# Mutating a minibinder against a metal-sulfur cluster assembly factor

The most distinctive residue of this site was a phenylalanine in the C-terminal loop of the target, a metal-sulfur cluster assembly factor, with two aspartates directly after it.

Target sequence: MVTEEEVMDVLRECYDPEIPINIVDLGFVRGIDIEGDTVHIKLTLTTPGCPMHRTICDDVRNKVLGIKGVKDVEVEFVFDSPWTPEEMSEKAKKQMGFDDK

Starting minibinder, 71 residues: SFDAELKELLADLNDEVFDMFIKYADEHHDHNFKRLIRFFRRKYKKSKSRKKRRKFRRAFFVVIRRFILAQ

Backbone model:
Amino acid sequence: MVTEEEVMDVLRECYDPEIPINIVDLGFVRGIDIEGDTVHIKLTLTTPGCPMHRTICDDVRNKVLGIKGVKDVEVEFVFDSPWTPEEMSEKAKKQMGFDDK
Amino acid sequence: SFDAELKELLADLNDEVFDMFIKYADEHHDHNFKRLIRFFRRKYKKSKSRKKRRKFRRAFFVVIRRFILAQ
Repeated sequence: MVTEEEVMDVLRECYDPEIPINIVDLGFVRGIDIEGDTVHIKLTLTTPGCPMHRTICDDVRNKVLGIKGVKDVEVEFVFDSPWTPEEMSEKAKKQMGFDDK
Repeated sequence: SFDAELKELLADLNDEVFDMFIKYADEHHDHNFKRLIRFFRRKYKKSKSRKKRRKFRRAFFVVIRRFILAQ
């Protein structure tokens, strides 16, 4: 059975097409739910109108489907809690020049 | 082009440019965009490094471009 850690590791290989930072460090991952061999992923983006959602969705689906034992991947975009730069990891904040130093 | 004009505007990033984006956010009633601009302004003013400011301007360009084009 696939683990959440295995899914998260794969998501760290998925990048925003314009921001060279993976979607986990950007703070886009809102949830992972594993039901047998189906993985459900909730993602957000910088803005609800972002045209990048298909590119990111396809990349996530393709990579997570590559995990042994995964037969189906469902990606849902959620915007009930708007993304802010504060949700980025400290590593990602440094890469974008947002660190306090 | 729009991209070129935005890059030129951000090349001399200052309080007047930040105020312009705040006004744009207010005109579109976009609370999240306004919060975002205030976050960028705060981080930019704390940075004294030329290298950090260049990284900052690149990130700011991508994010601002997305918000404006989404309108």

All structures and binding outcomes here were predicted computationally, not measured.

That phenylalanine, target Phe98, initially lay against binder Phe39, Phe40 and Lys43 from helix 3, and Phe56 and Ala59 from helix 4. Elsewhere, the binder's arginines and lysines paired with acidic target residues. Each round made one mutation in the parent sequence, meaning the best design up to that point.

## Round 1: Phe40Asp

Binder Phe40, in helix 3, rested against target Phe98. Phe40Asp likely disfavored complex formation, and the parent sequence was kept. The variant could not be placed reliably on the target, plausibly because a short, charged side chain made a poor neighbor for an aromatic ring.

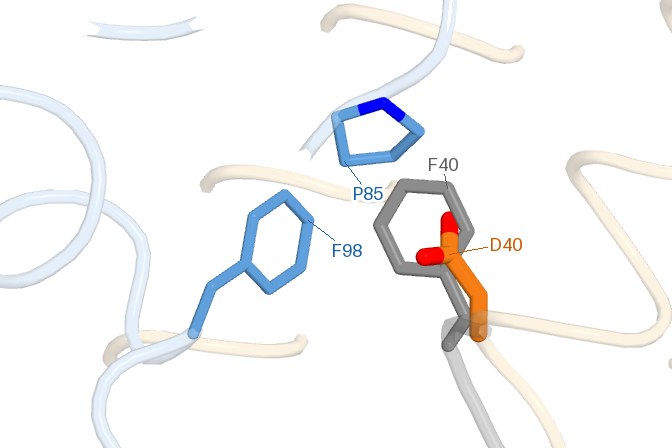
Phe40Asp, with the old side chain in gray, the new one in orange, and target Pro85 and Phe98 in blue. Each close-up shows one of several predicted models, with close polar atoms joined by dashes; a bond that most other predictions lack is treated as absent in the text.

## Round 2: Ile22Glu

Ile22, in binder helix 2, had no consistent contact with the target. Upon Ile22Glu, the complex was predicted to form about as readily. The glutamate also stayed clear of the target, which probably explained the tolerance, and it was not carried forward.

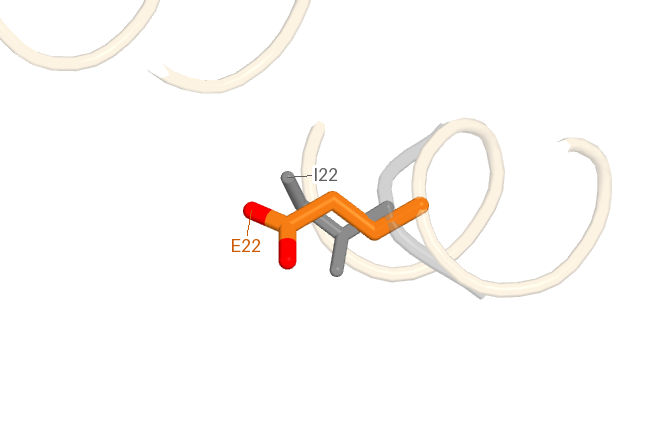
Ile22Glu, with no target residue near enough to draw.

## Round 3: Asn32Met

Asn32, in binder helix 3, touched target Pro82. Carrying Asn32Met, the design was predicted to be a weaker binder than the parent sequence and was dropped. No dependable binding arrangement emerged, so it is only an inference that a compact polar residue suited this spot better than a long nonpolar one.

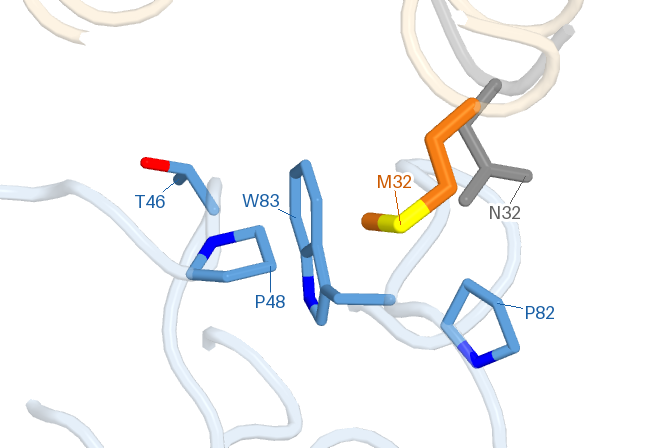
Asn32Met near target Thr46, Pro48, Pro82 and Trp83.

## Round 4: Arg66Asn

From binder helix 4, Arg66 formed salt bridges with target Asp16 and Glu18, hydrogen-bonded to Thr46 and touched Cys50. The predicted outcome of Arg66Asn was a loss of binding, so arginine stayed. The variant's position on the target was uncertain. Asparagine presumably lacked both the reach and the charge to engage the acidic pair.

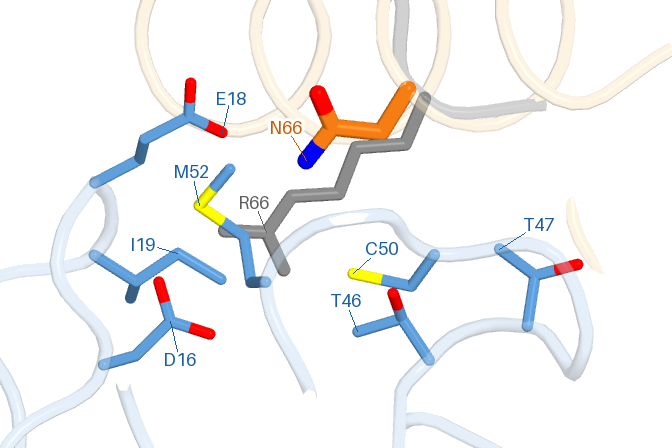
Arg66Asn overlaid on the parent's pose, with target residues including Asp16, Glu18, Thr46 and Cys50.

## Round 5: Phe56Ile

Binder Phe56, in helix 4, leaned on target Phe98. Phe56Ile likely favored complex formation by a large margin, and the variant became the parent sequence.

Isoleucine touched target Gly97 as well as Phe98. Binder Lys43 gained a hydrogen bond to the Phe98 backbone, and binder Lys55 settled against target Met96 and Gly97, although binder Ala59 lost touch with Met96. A smaller hydrophobic side chain may have let the target loop fit more closely.

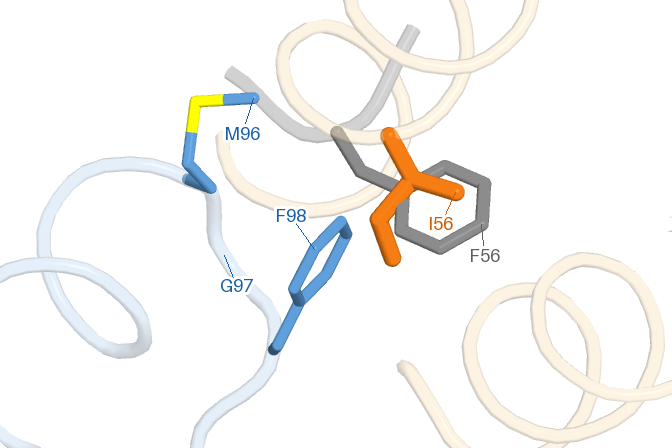
Phe56Ile beside target Met96, Gly97 and Phe98.

## Round 6: Lys43Tyr

Lys43, in binder helix 3, lay along target Phe98, hydrogen-bonded to its backbone and formed a salt bridge with Asp100. Upon Lys43Tyr, the modelled complex formed far less readily, and lysine was retained.

Tyrosine still touched Phe98 but made neither polar interaction, and binder Lys55 and Ala59 each lost some contact with the same loop. Packing alone apparently could not replace lysine's charged tip.

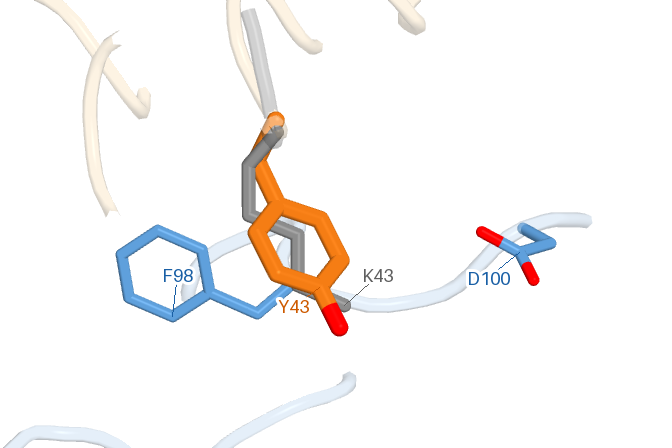
Lys43Tyr with target Phe98 and Asp100.

## Round 7: Leu36Ala

Binder Leu36, in helix 3, sat against target Pro85. Carrying Leu36Ala, the design was expected to bind much more weakly than the parent sequence and was set aside. It had no reliable placement on the target. Alanine's methyl group was probably too short to reach the stretch around Pro85.

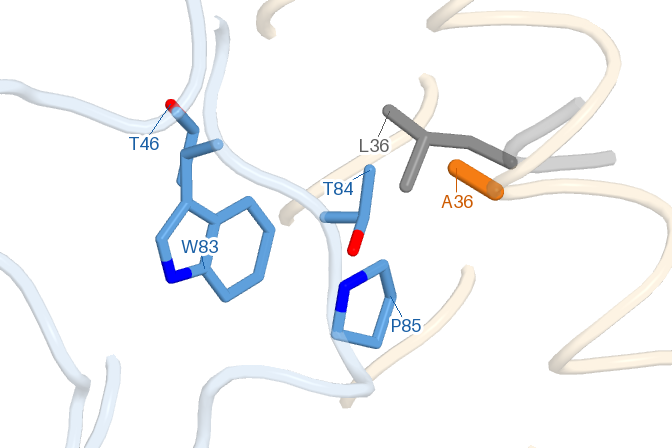
Leu36Ala near target Thr46, Trp83, Thr84 and Pro85.

## Round 8: Lys55Leu

Lys55, in binder helix 4, ran alongside target Met96 and Gly97. The computed outcome of Lys55Leu was a loss of binding, leaving the parent sequence unchanged. Leucine kept the Met96 contact but lost Gly97. A long, flexible side chain with a charged end may have suited this backbone-lined edge better than a branched hydrocarbon.

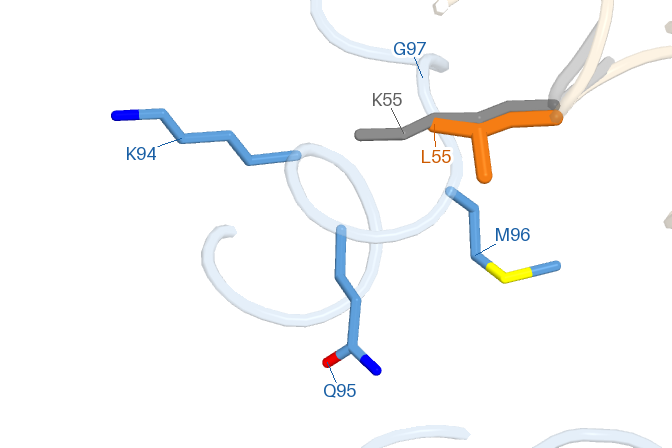
Lys55Leu beside target Lys94, Gln95, Met96 and Gly97.

## Round 9: Arg66Asn

This mutation returned in the parent sequence containing Ile56, where binder Arg66 still engaged target Asp16, Glu18, Thr46 and Cys50. Arg66Asn likely disfavored complex formation, this time strongly, and was discarded. Again no trustworthy complex emerged, suggesting that the altered fit around target Phe98 could not compensate for the missing salt bridges.

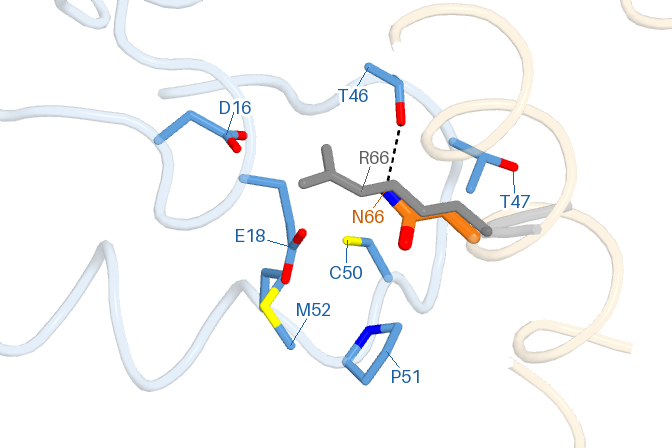
Arg66Asn among target residues including Asp16, Glu18, Thr46 and Cys50.

## Round 10: His28Asn

His28, in binder helix 2, made no lasting contact with the target. Upon His28Asn, the complex was computed to form about as readily, and the parent sequence stood. Asparagine found no target partner either, the likely reason so little changed. Binder Leu36 picked up a contact with target Trp83, without evident benefit.

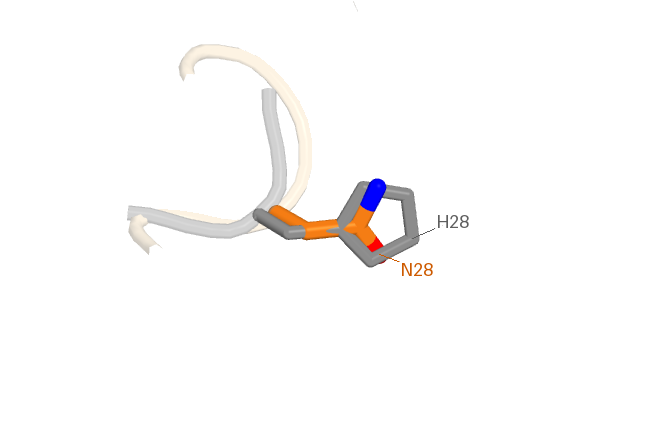
His28Asn, with no target residue within drawing distance.

## Round 11: Lys43His

Binder Lys43 still held target Phe98 and Asp100. Carrying Lys43His, the design was predicted to be a weaker binder than the parent sequence and was not kept.

Like tyrosine, histidine touched Phe98 but lost the backbone hydrogen bond and the salt bridge, probably because it is shorter than lysine and mostly neutral. A new hydrogen bond from binder Lys55 to the backbone of target Gln95 apparently did not make up the difference.

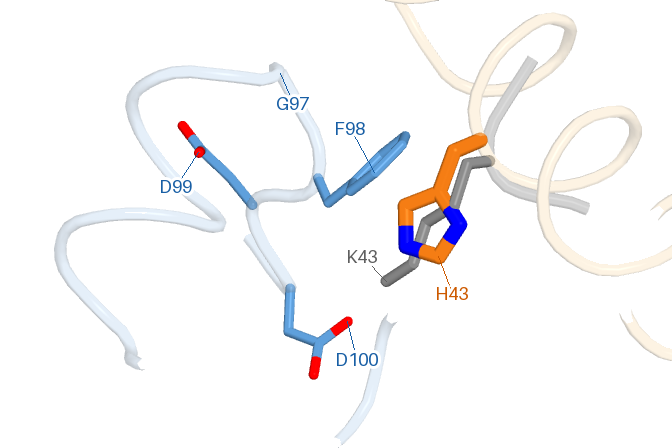
Lys43His with target Gly97, Phe98, Asp99 and Asp100.

## Round 12: Ala59Glu

Ala59, in binder helix 4, touched target Phe98. The predicted outcome of Ala59Glu was a large loss of binding, and the mutation was rejected. The bound arrangement was too uncertain to interpret, but placing a carboxylate near the target's nonpolar Met96 and Phe98 would probably strip away its water without offering a partner in return.

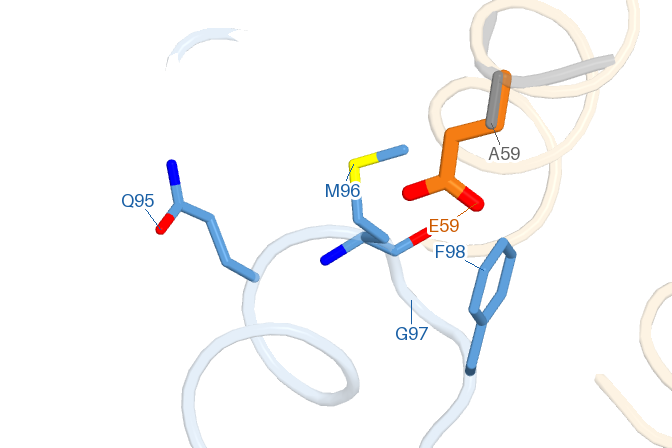
Ala59Glu overlaid on the parent's pose, with target Gln95, Met96, Gly97 and Phe98.

## Round 13: Ile56Glu

Binder Ile56, in helix 4, nestled against target Gly97 and Phe98. Ile56Glu likely disfavored complex formation severely, so isoleucine remained. No convincing placement was found. Glutamate presumably removed hydrophobic packing while bringing negative charge toward an already acidic loop.

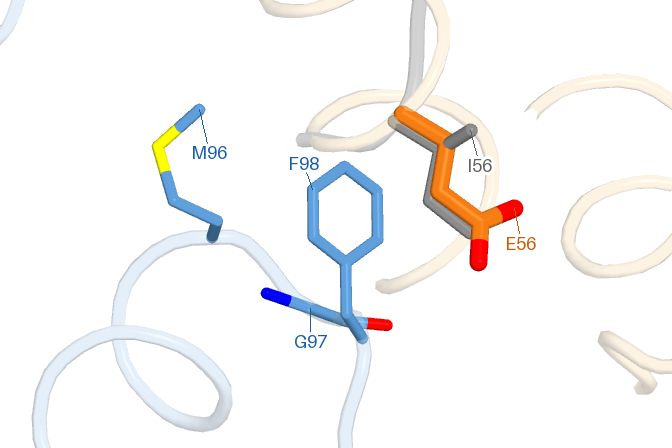
Ile56Glu beside target Met96, Gly97 and Phe98.

## Round 14: Ala59Met

The small side chain of binder Ala59 reached only target Phe98. Upon Ala59Met, the modelled complex formed more readily, and this variant became the parent sequence.

Methionine extended to target Ile19, Pro85, Met88 and Met96 while keeping Phe98, apparently filling a hydrophobic pocket that alanine had left largely empty. Nearby contacts shifted too: binder Phe40 reached target Pro85 and binder Lys55 hydrogen-bonded to the Gln95 backbone, while binder Arg42 lost its salt bridge with target Glu86.

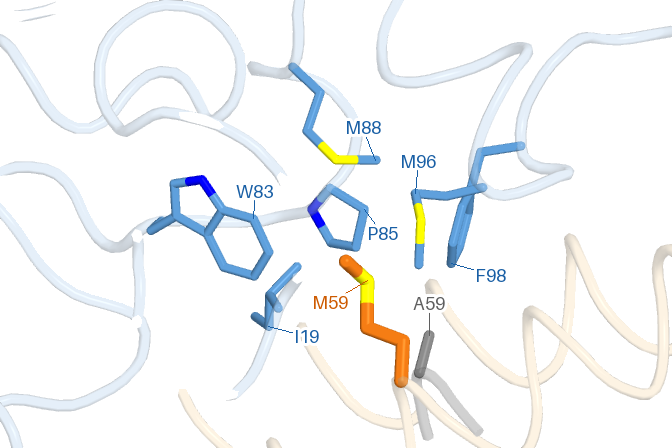
Ala59Met among target Ile19, Trp83, Pro85, Met88, Met96 and Phe98.

## Round 15: Lys43Ile

In this parent sequence, binder Lys43 touched target Phe98 and paired with Asp100. Carrying Lys43Ile, the design was expected to be a far weaker binder, and lysine stayed. Isoleucine preserved the Phe98 contact but could form no salt bridge. Together with tyrosine and histidine, it pointed to a preference for a long, positively charged side chain here.

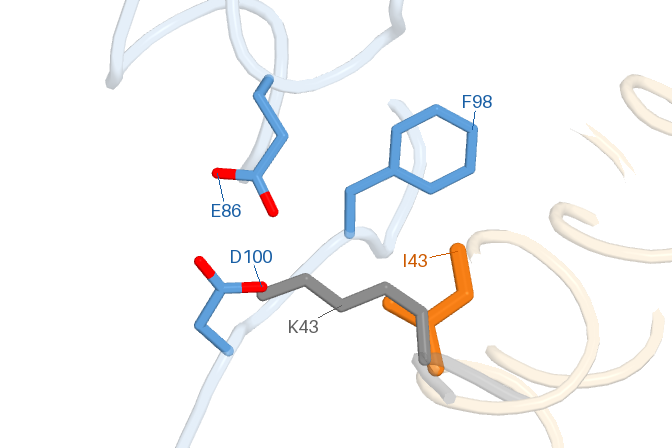
Lys43Ile near target Glu86, Phe98 and Asp100.

## Round 16: Met59Phe

Binder Met59 sat among target Ile19, Pro85, Met88, Met96 and Phe98. The computed outcome of Met59Phe was a gain in binding, and the mutation entered the parent sequence.

Phenylalanine traded Pro85 for target Trp83 and kept the rest, so a broad, rigid ring may have filled the pocket better. Binder Arg42 regained its salt bridge with target Glu86. Binder Lys43 lost its bridge to Asp100, a hint that this pairing alone might not explain the preference for lysine.

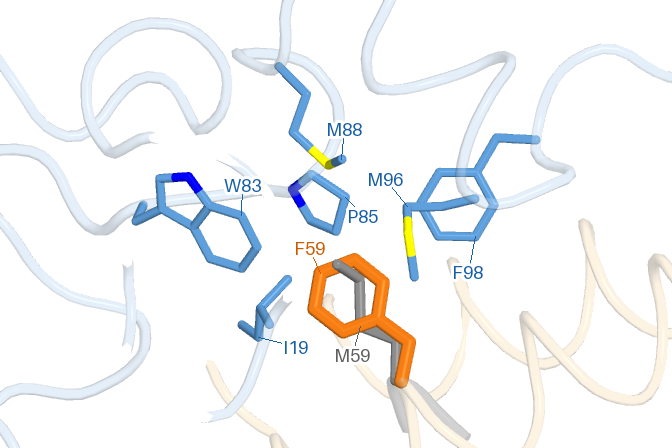
Met59Phe among target Ile19, Trp83, Pro85, Met88, Met96 and Phe98.

## Round 17: Leu36Asn

Binder Leu36 now lay against target Trp83 and Pro85. Leu36Asn likely favored complex formation, and the variant became the parent sequence.

Asparagine stayed against Pro85 and hydrogen-bonded to the Trp83 backbone, as binder Asn32 now did too. The salt bridge from binder Lys43 to target Asp100 returned, while binder Lys48 and Lys52 lost contacts with that aspartate. Unlike alanine, asparagine apparently had enough reach, and its amide could bond with backbone in a way leucine could not.

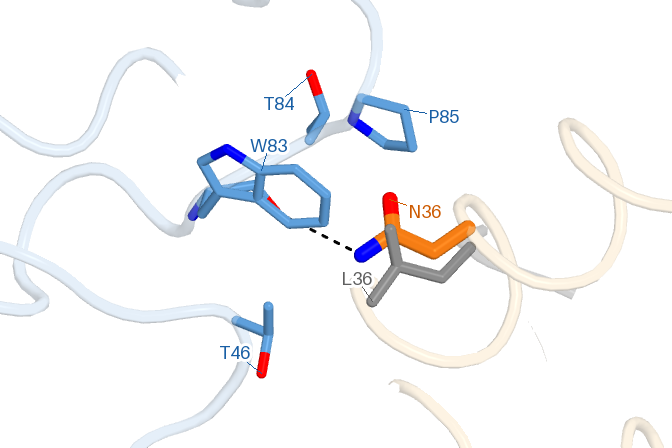
Leu36Asn near target Thr46, Trp83, Thr84 and Pro85.

## Round 18: Lys55Arg

Binder Lys55 hydrogen-bonded to the backbone of target Gln95 and touched Met96. Upon Lys55Arg, the complex was predicted to form about as readily, so lysine was kept. Arginine maintained the hydrogen bond without the Met96 contact. Since leucine had kept Met96 yet fared worse in an earlier parent, a long side chain with a charged tip probably mattered more than that packing.

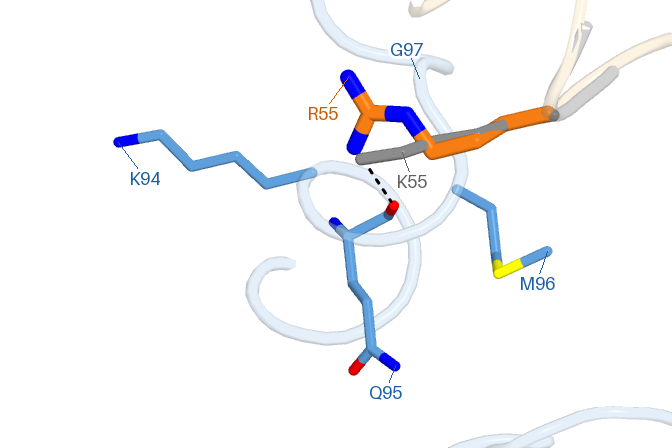
Lys55Arg beside target Lys94, Gln95, Met96 and Gly97.

## The design with Leu36Asn, Phe56Ile and Ala59Phe

The best design overall was the round 17 variant, which carried Leu36Asn, Phe56Ile and Ala59Phe, the last by way of methionine. It was predicted to bind far better than the starting design, and its interface was modelled with confidence.

Final sequence: SFDAELKELLADLNDEVFDMFIKYADEHHDHNFKRNIRFFRRKYKKSKSRKKRRKIRRFFFVVIRRFILAQ

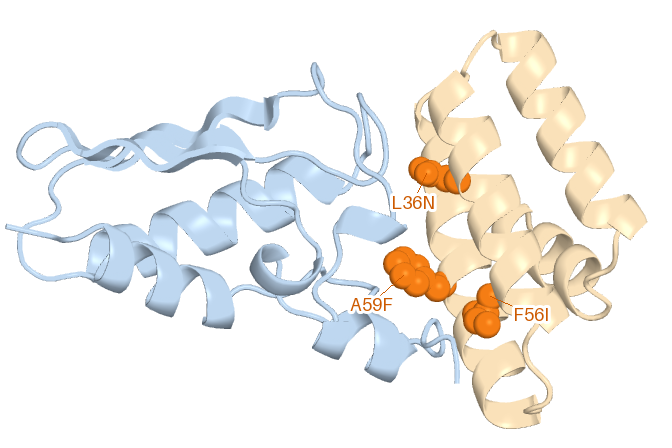
The whole final complex, with the target in pale blue, the binder in pale orange and side chains that differ from the start as orange spheres.

## What this target wants from a binder

The predictions favored a hydrophobic center built from binder helices 3 and 4. Position 59 did best with a large nonpolar side chain reaching target Ile19, Trp83, Met88, Met96 and Phe98, with phenylalanine ahead of methionine and methionine ahead of alanine. Bulk was not rewarded everywhere, since position 56 preferred isoleucine to phenylalanine. Binder Phe39 and Phe40 completed the packing around target Pro85 and Phe98, although Phe39 was never varied.

Around that center, the predictions favored long, positively charged binder residues: Arg66 facing target Asp16 and Glu18, Lys43 facing Phe98 and Asp100, and lysine or arginine at 55 facing the Gln95 backbone. Binder Arg42, Lys52 and Arg65 also formed salt bridges, but their contributions went untested. At binder positions 32 and 36, asparagine was the best residue tried, hydrogen-bonding to the backbone of target Trp83.

The choices predicted to weaken binding were acidic residues at binder positions 40, 56 and 59, uncharged replacements at 43, 55 and 66, alanine at 36 and methionine at 32. The mutations at 22 and 28, outside the interface, made no real difference to the predictions.